# An antibody Fv against a Sphingomonadales acyl-CoA thioesterase

The starting design is an antibody Fv that rests its heavy-chain loops on two stretches of an acyl-CoA thioesterase from Sphingomonadales, each part helix and part loop.

Target: MPFTTRAQVRFADVDPAGIVFYPRYFEMLNGAVEDWFEQKLGMDFASMHLDHHIGVPTVKLETEFVSPSRLGDRLEITITPQRLGRTSCGISIVFTGEGRERLRAQVVLVCMDLVSHRPVEWPEGVRAAIEAGLVPA

Starting design: VH: QVQLVQSGAEVKKPGASVKVSCKASGYDFVWFVIHWVRQAPGQGLEWMGYIAPGAGVTKYNEKFRGKATMTSDTSASTAYMELSSLRSDDTAVYYCARSEEYKKGLAYWGQGTTVTVSS VL: DIVMTQSPSTLSASVGDRVTITCKASQDIDDDLAWYQQKPGKAPKLLISDADDLQSGVPSRFSGSGSGTEFTLTISSLQPDDFATYFCQQYDETPLTFGQGTKLEIK

Predicted structure:
């Protein structure tokens, strides 16, 4: 059902007060999406992009910063697919540290042909795997 | 060249089980699902379900839930379908098939595996 | 489950005839329909996907049309090689379902 991966808050991720500088969350978010594809959906990004010329760009990102994360925190990043369209996928992403919600995001991904730069239908294997993990809102 | 090569014909007695294999080549095995379709003698085509080999996810036609078990071995690029508790009305040709890349028509078919269940 | 109903069940025609096979879906399936040809002892062969998209290598005398609930397969000039059974199949939703088949016999 939901997929969870992890990230550690490193020195390069924080401001002078030791609090995560907000753009660093989005690098962690993107890494989590890559982990989700490889570890849960069975499709690593390198193979998708380089061998099949399929990209998965983010076309919408809505974020709420719930509580701060500090240097050395170990974050859990949970991905829940909620909607699956012909060429798009809506997912919920939540960052948790020490049992506390740090950030929540609503993300829309699109399946894109990297040769034509047009949206295309999800590959059947990817669609089947996302569909199996759907949690309706 | 996309190819699906199935295991050979089987003759079984009622109550036995059989495992049909479908070896894929010419494409990235985890990229597509493998569908299973049966055809009883002189009858039409029935979709049994599919397996998504990358994620190990299966979808069954409810008619065949409990009768059929679909698995895969990604290192061997092979899908399997096991039929349990065979009855005479399980006598059929069983096909594996794969769709086109961007359309869901089943463009690639195995040669079929005849399973005969007789006393 | 979506029921696919083909008509006619059997069709007799002569070489050179124009033939039409109809497939009706029990609900709107958009254009999520495929046509297959099957000869005895052989696996089905995909002719058309998405109702009207002719597969590569399929002769241009084959064409498909329709959307929603009613679809047709047309062979504009029947050839001896076209003797076969034809199936429609929807892929709008699972379980995927096939029509019962149309046997095309050459007079």
């Amino acid at each position: 059902m939901p997929f969870t991966t992890r990230a550690q808050v490193r020195f390069a991720d924080v401001d002078p007060a030791g609090i995560v500088f907000y753009p660093r969350y989005f690098e962690m978010l993107n890494g989590a999406v890559e982990d989700w594809f490889e570890q849960k959906l069975g499709m690593d990004f390198a193979s998708m992009h380089l061998d099949h010329h399929i990209g998965v760009p983010t076309v919408k990102l809505e974020t709420e910063f719930v509580s701060p994360s500090r240097l050395g925190d170990r974050l859990e990043i949970t991905i829940t697919p909620q909607r699956l369209g012909r060429t798009s996928c809506g997912i919920s992403i939540v960052f948790t540290g020490e049992g506390r919600e740090r950030l929540r995001a609503q993300v829309v991904l699109v399946c894109m042909d990297l040769v034509s730069h047009r949206p295309v239908e999800w590959p059947e294997g990817v669609r089947a795997a996302i569909e199996a993990g759907l949690v309706p809102a | 060249q996309v190819q699906l090569v199935q295991s050979g014909a089987e003759v079984k007695k009622p109550g036995a089980s059989v495992k049909v294999s479908c070896k894929a080549s010419g494409y990235d095995f985890v990229w597509f699902v493998i569908h299973w379709v049966r055809q009883a003698p002189g009858q039409g085509l029935e979709w049994m379900g599919y397996i998504a080999p990358g994620a190990g996810v299966t979808k069954y036609n409810e008619k065949f839930r409990g009768k059929a078990t679909m698995t895969s071995d990604t290192s061997a690029s092979t899908a399997y379908m096991e039929l349990s508790s065979l009855r005479s009305d399980d006598t059929a040709v069983y096909y594996c098939a794969r769709s086109e890349e961007y359309k869901k028509g089943l463009a690639y078919w195995g040669q079929g595996t005849t399973v005969t269940v007789s006393s | 489950d979506i029921v696919m109903t083909q008509s006619p069940s059997t069709l007799s025609a002569s070489v050179g005839d124009r033939v039409t096979i109809t497939c009706k879906a029990s609900q709107d399936i958009d254009d999520d329909l495929a046509w297959y040809q099957q000869k005895p002892g052989k696996a089905p062969k995909l002719l058309i996907s998405d109702a009207d998209d002719l597969q590569s290598g399929v002769p241009s005398r084959f064409s498909g049309s329709g959307s929603g609930t009613e679809f047709t397969l047309t062979i504009s000039s029947l050839q001896p090689d076209d003797f076969a059974t034809y199936f429609c199949q929807q892929y709008d939703e699972t379980p995927l379902t096939f029509g019962q088949g149309t046997k095309l016999e050459i007079k």

Numbering runs sequentially along each chain, and binder residues are marked heavy or light. In CDR-H1, heavy D28 hydrogen-bonds to target H52, heavy V30 and W31 meet target M43, and heavy V33 lies against target E124. In CDR-H2, heavy Y50, A55 and V57 together cover target L41, A128, A129 and A132. In CDR-H3, heavy S99 hydrogen-bonds to target E124. All structures and binding effects here are computed, and none has been tested experimentally.

## CDR-H3 and CDR-H1 along the target's loops

In round 1, with heavy Y102M, the binder is predicted to bind about as before. The tyrosine only grazes target E121 and methionine finds no lasting partner, so little seems to be at stake. Tyrosine stays.

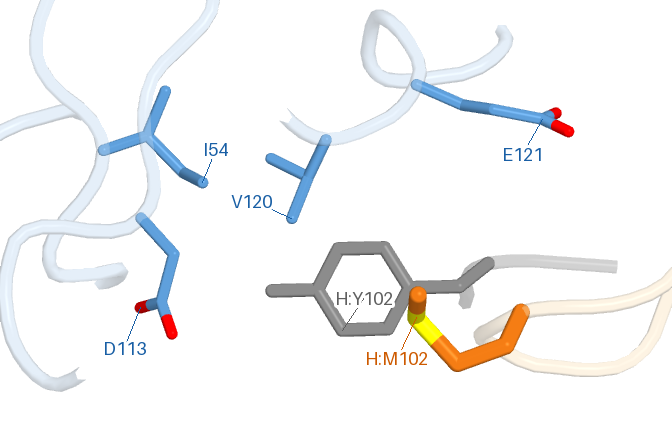
Heavy Y102M near target I54, D113, V120 and E121, with the old side chain gray, the new one orange and the target blue. Dashes in these pictures mark polar contacts in a single prediction; the text counts only contacts that most of the models share.

Round 2, heavy W31I, is modeled as an affinity-enhancing change. Isoleucine gives up the tryptophan's contacts with target M48 and I54 but keeps M43, H52 and P123. Its backbone now hydrogen-bonds to that of target E124 as well as G125. The smaller hydrophobic group may let the loop settle closer to the start of this helix. The change is carried forward.

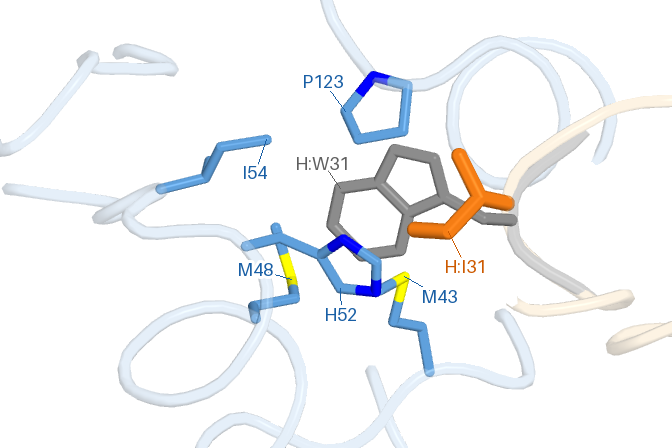
Heavy W31I among target M43, M48, H52, I54 and P123.

## Around target L41 and E124

For round 3, the model suggests that heavy A55I leaves affinity far lower than in the best design so far. Alanine nestles against target L41, whereas the isoleucine variant cannot be placed reliably on the target. Crowding by the branched side chain is plausible, though no dependable structure shows it. Alanine is retained.

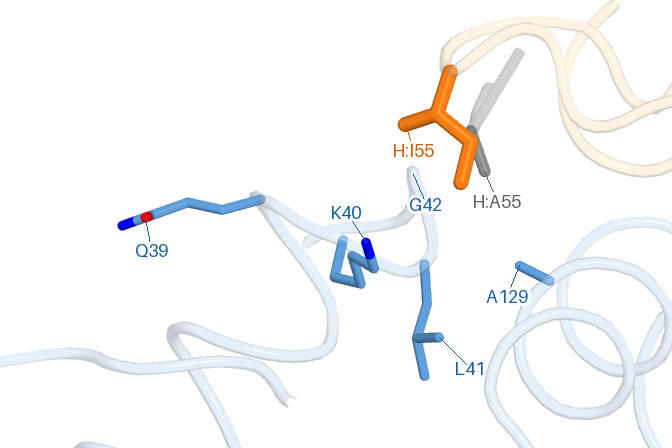
Heavy A55I beside target Q39, K40, L41, G42 and A129.

Carrying heavy S99Y in round 4, the binder is expected to bind much less readily. Serine offers a hydrogen bond to target E124, and with tyrosine the complex has no trustworthy arrangement. Both have a hydroxyl, but the ring probably holds it too far out and demands too much room. Serine stays.

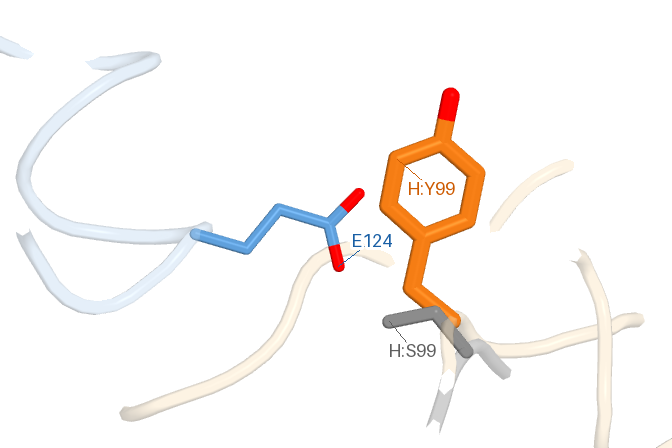
Heavy S99Y beside target E124.

Heavy A55S, in round 5, enhances predicted affinity and is kept. Serine leans on target L41 just as alanine does, so the contacts do not explain the gain. A small polar group may suit this partly polar setting, but no new hydrogen bond to the target appears.

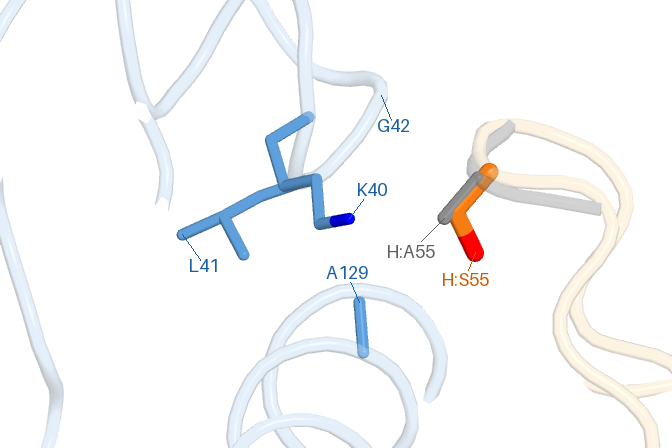
Heavy A55S beside target K40, L41, G42 and A129.

## The light-chain edge and the alanine-rich helix

In round 6, light D32Y leaves modeled affinity about where it was. Neither residue holds a contact with the target. Elsewhere, heavy Y102 comes to lie against target R127, without evident benefit. The change is set aside.

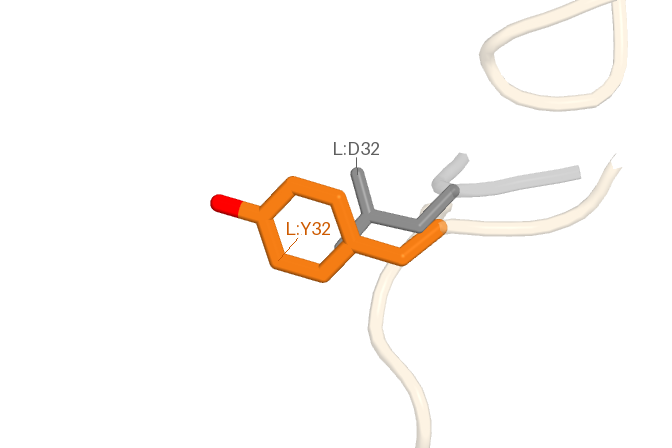
Light D32Y, with no target residue near enough to be drawn.

With heavy V57Y in round 7, the binder is predicted to bind far less readily. Valine covers target A129 and A132, while tyrosine shifts to A128 and A132, and heavy S55 loses target L41. Alanines make a shallow surface suited to a compact hydrophobic partner, and the ring may lever CDR-H2 out of place. Valine remains.

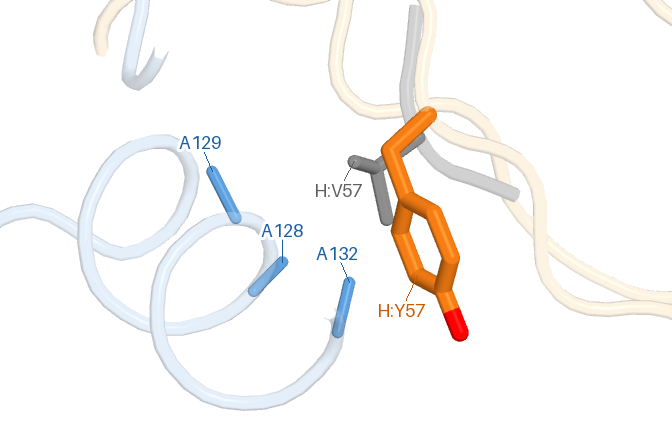
Heavy V57Y against target A128, A129 and A132.

## CDR-H1 at target H52 and E124

Round 8, heavy D28N, sharply reduces computed affinity. Asparagine touches and hydrogen-bonds to target H52 as aspartate does, so no lost contact accounts for the drop. The missing negative charge is a likely cause, since a carboxylate can be a stronger partner for histidine than an amide is. Aspartate is retained.

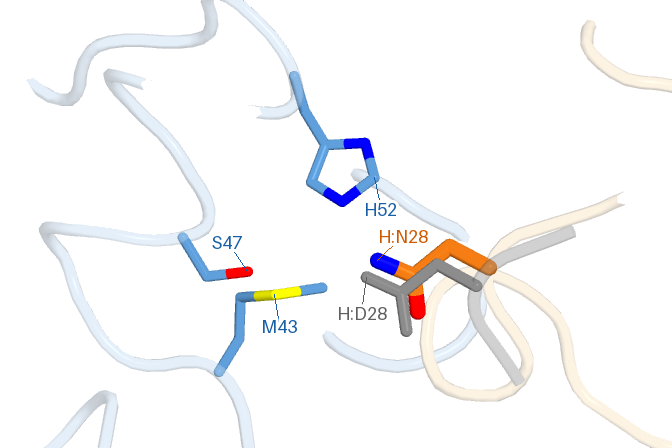
Heavy D28N near target M43, S47 and H52.

The model suggests that heavy V33L, in round 9, leaves affinity lower than before. Both residues sit against target E124 and hydrogen-bond to it through the backbone. With the contacts unchanged, a poorer fit of the longer leucine is only a conjecture. Valine stays.

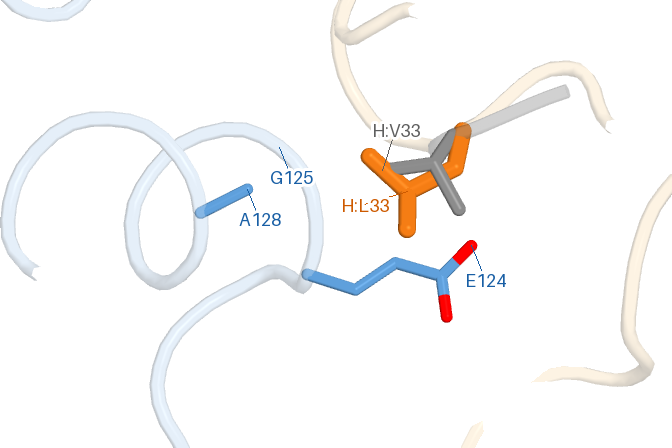
Heavy V33L beside target E124, G125 and A128.

## The CDR-H3 and CDR-H2 flanks

Given heavy E101G in round 10, the binder is expected to bind more readily. Glutamate has no stable partner, whereas glycine brushes target E124, and heavy Y102 settles against target R127. That ring contact brought no clear gain in round 6, so it is unlikely to be the whole explanation. Glycine may also free the loop's backbone and remove repulsion from target E124. The change joins heavy W31I/A55S in the best design so far.

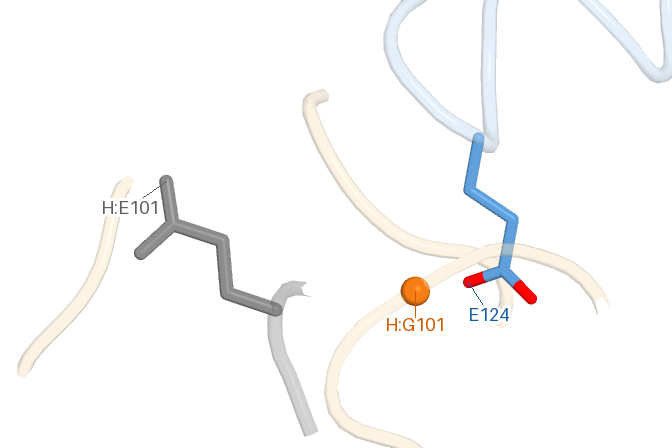
Heavy E101G near target E124, with the old binder laid onto the new pose.

Heavy S55V, in round 11, is modeled as a strongly affinity-reducing change. Valine still touches target L41, so the contacts offer no reason. Together with the isoleucine result, it suggests that branched, nonpolar bulk fits badly here. Serine is kept.

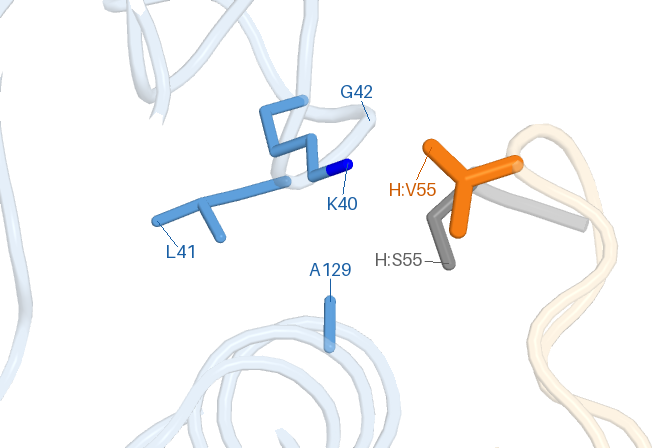
Heavy S55V beside target K40, L41, G42 and A129.

In round 12, heavy G101K leaves predicted affinity lower. Lysine loses the glancing contact with target E124, and heavy Y102 moves from target R127 to E121. Long side chains of either charge fare worse than glycine, which points to size or backbone freedom more than to charge. Glycine stays.

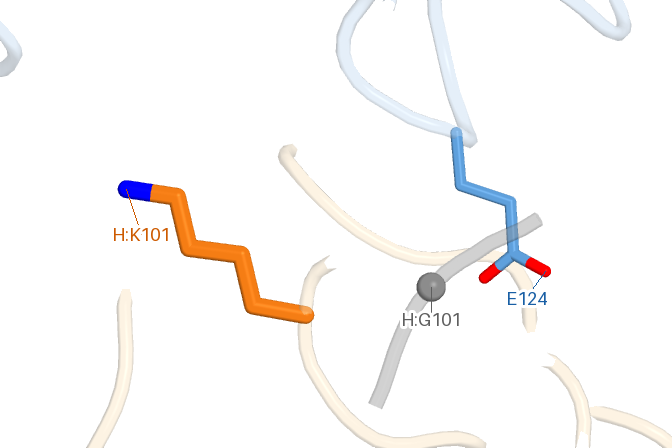
Heavy G101K near target E124.

With heavy S55L in round 13, the modeled binder engages the target much less readily. Leucine meets target K40 instead of L41, and heavy V57 comes away from target A132. The larger side chain appears to displace the loop and disturb a neighbor's contact. It is not adopted.

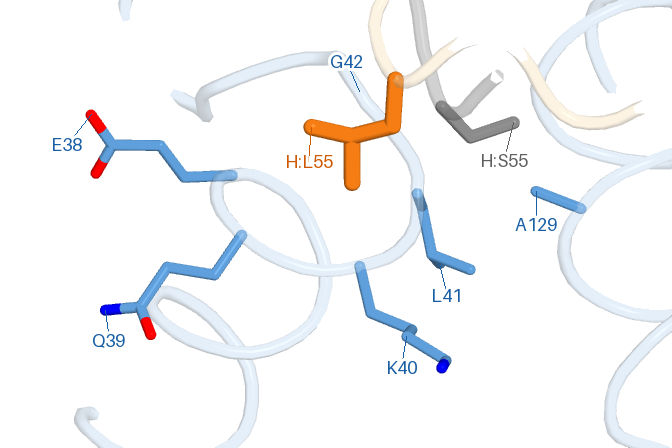
Heavy S55L beside target E38 through G42 and A129.

Round 14, heavy Y102D, reduces predicted affinity. The ring's contact with target R127 gives way to a faint one between aspartate and the like-charged target E121. Heavy K104 gains a salt bridge to that glutamate, apparently too little to compensate. Tyrosine remains.

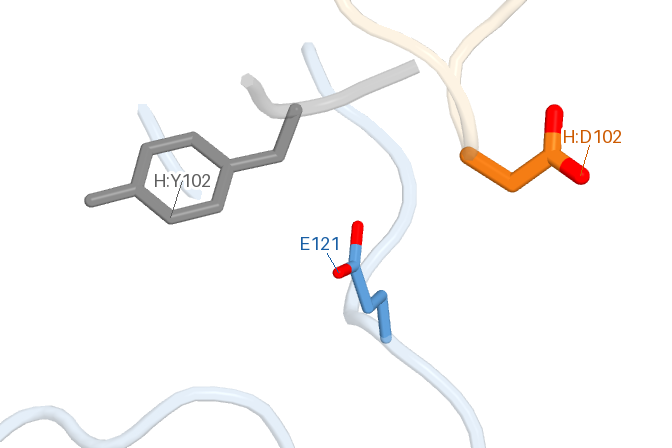
Heavy Y102D near target E121, with the old binder laid onto the new pose.

For round 15, the model suggests that heavy Y102F leaves affinity essentially unchanged. Phenylalanine lies against target R127 as tyrosine does, implying that the ring makes the contact and the hydroxyl is dispensable. Methionine was tolerated in round 1, but in a design that lacked this contact. Tyrosine is kept.

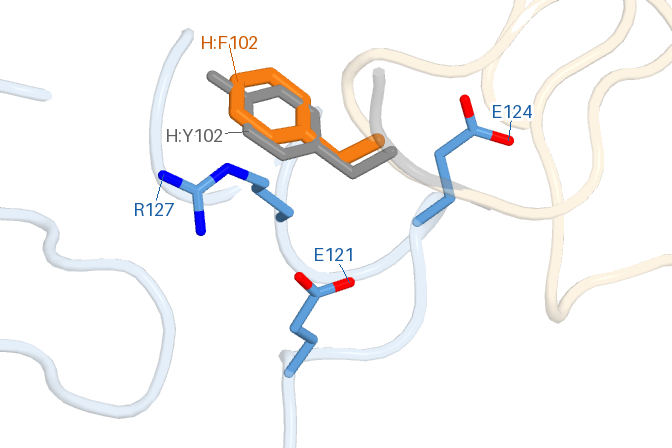
Heavy Y102F near target E121, E124 and R127.

## The stretch from target K40 to M43

Carrying heavy V30A in round 16, the binder is predicted to bind much as before. Valine skims target G42 and G125, and alanine skims those and M43. Such light contacts seem to contribute little either way, and valine stays.

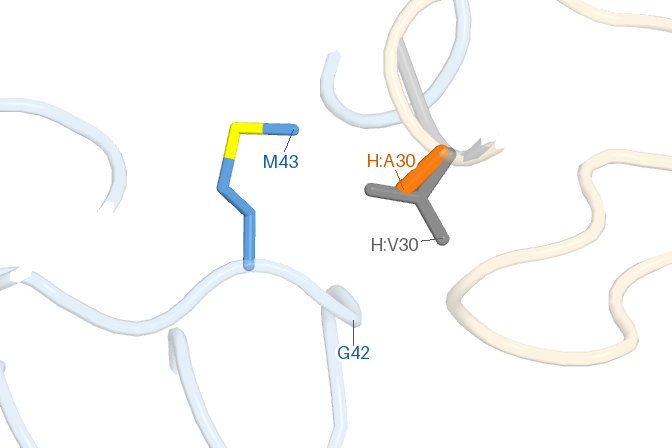
Heavy V30A beside target G42 and M43.

Heavy S55P, in round 17, is computed to be an affinity-reducing change. Proline trades the contact with target L41 for one with A129. Although compact, it lacks the hydroxyl and constrains the backbone, which may reshape the turn. Serine is retained.

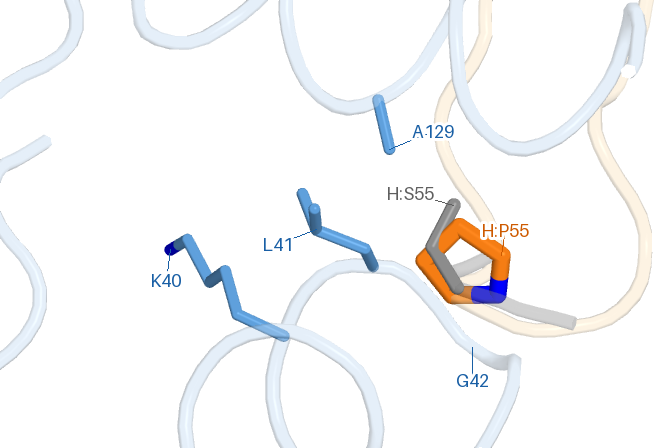
Heavy S55P beside target K40, L41, G42 and A129.

## The interface as a whole

The best design overall is heavy W31I/A55S/E101G, with a predicted affinity far above that of the start and a confidently modeled interface.

Its sequence: VH: QVQLVQSGAEVKKPGASVKVSCKASGYDFVIFVIHWVRQAPGQGLEWMGYIAPGSGVTKYNEKFRGKATMTSDTSASTAYMELSSLRSDDTAVYYCARSEGYKKGLAYWGQGTTVTVSS VL: DIVMTQSPSTLSASVGDRVTITCKASQDIDDDLAWYQQKPGKAPKLLISDADDLQSGVPSRFSGSGSGTEFTLTISSLQPDDFATYFCQQYDETPLTFGQGTKLEIK

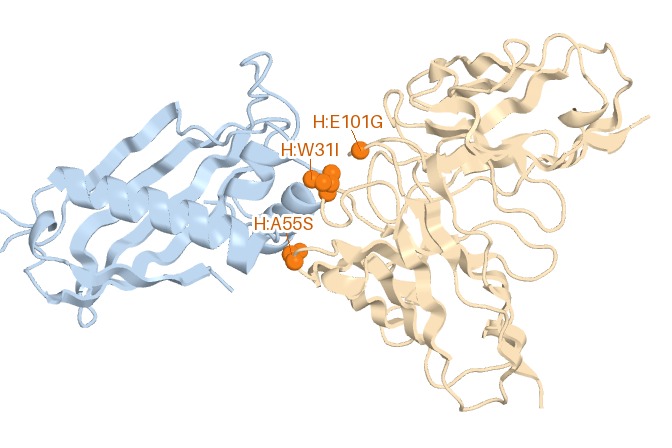
The whole complex, with the target pale blue, the binder pale orange and heavy W31I/A55S/E101G marked by orange spheres.

The predictions favor a close fit of mostly compact heavy-chain residues. In CDR-H1, they prefer a carboxylate at heavy 28 for target H52, isoleucine over tryptophan at heavy 31 against target M43, H52 and P123, and valine at heavy 33 beside target E124. In CDR-H2, they prefer serine at heavy 55 against target L41 and valine at heavy 57 on the alanine-rich helix, where the unvaried heavy Y50 also rests. In CDR-H3, they favor a small hydrogen-bond donor at heavy 99 for target E124, glycine at heavy 101, and tyrosine or phenylalanine at heavy 102 against target R127.

Heavy 30 and light 32 tolerate the changes tried. The predictions argue against added bulk at heavy 33, 55, 57 and 99, proline at heavy 55, loss of the charge at heavy 28, long charged side chains at heavy 101, and aspartate at heavy 102.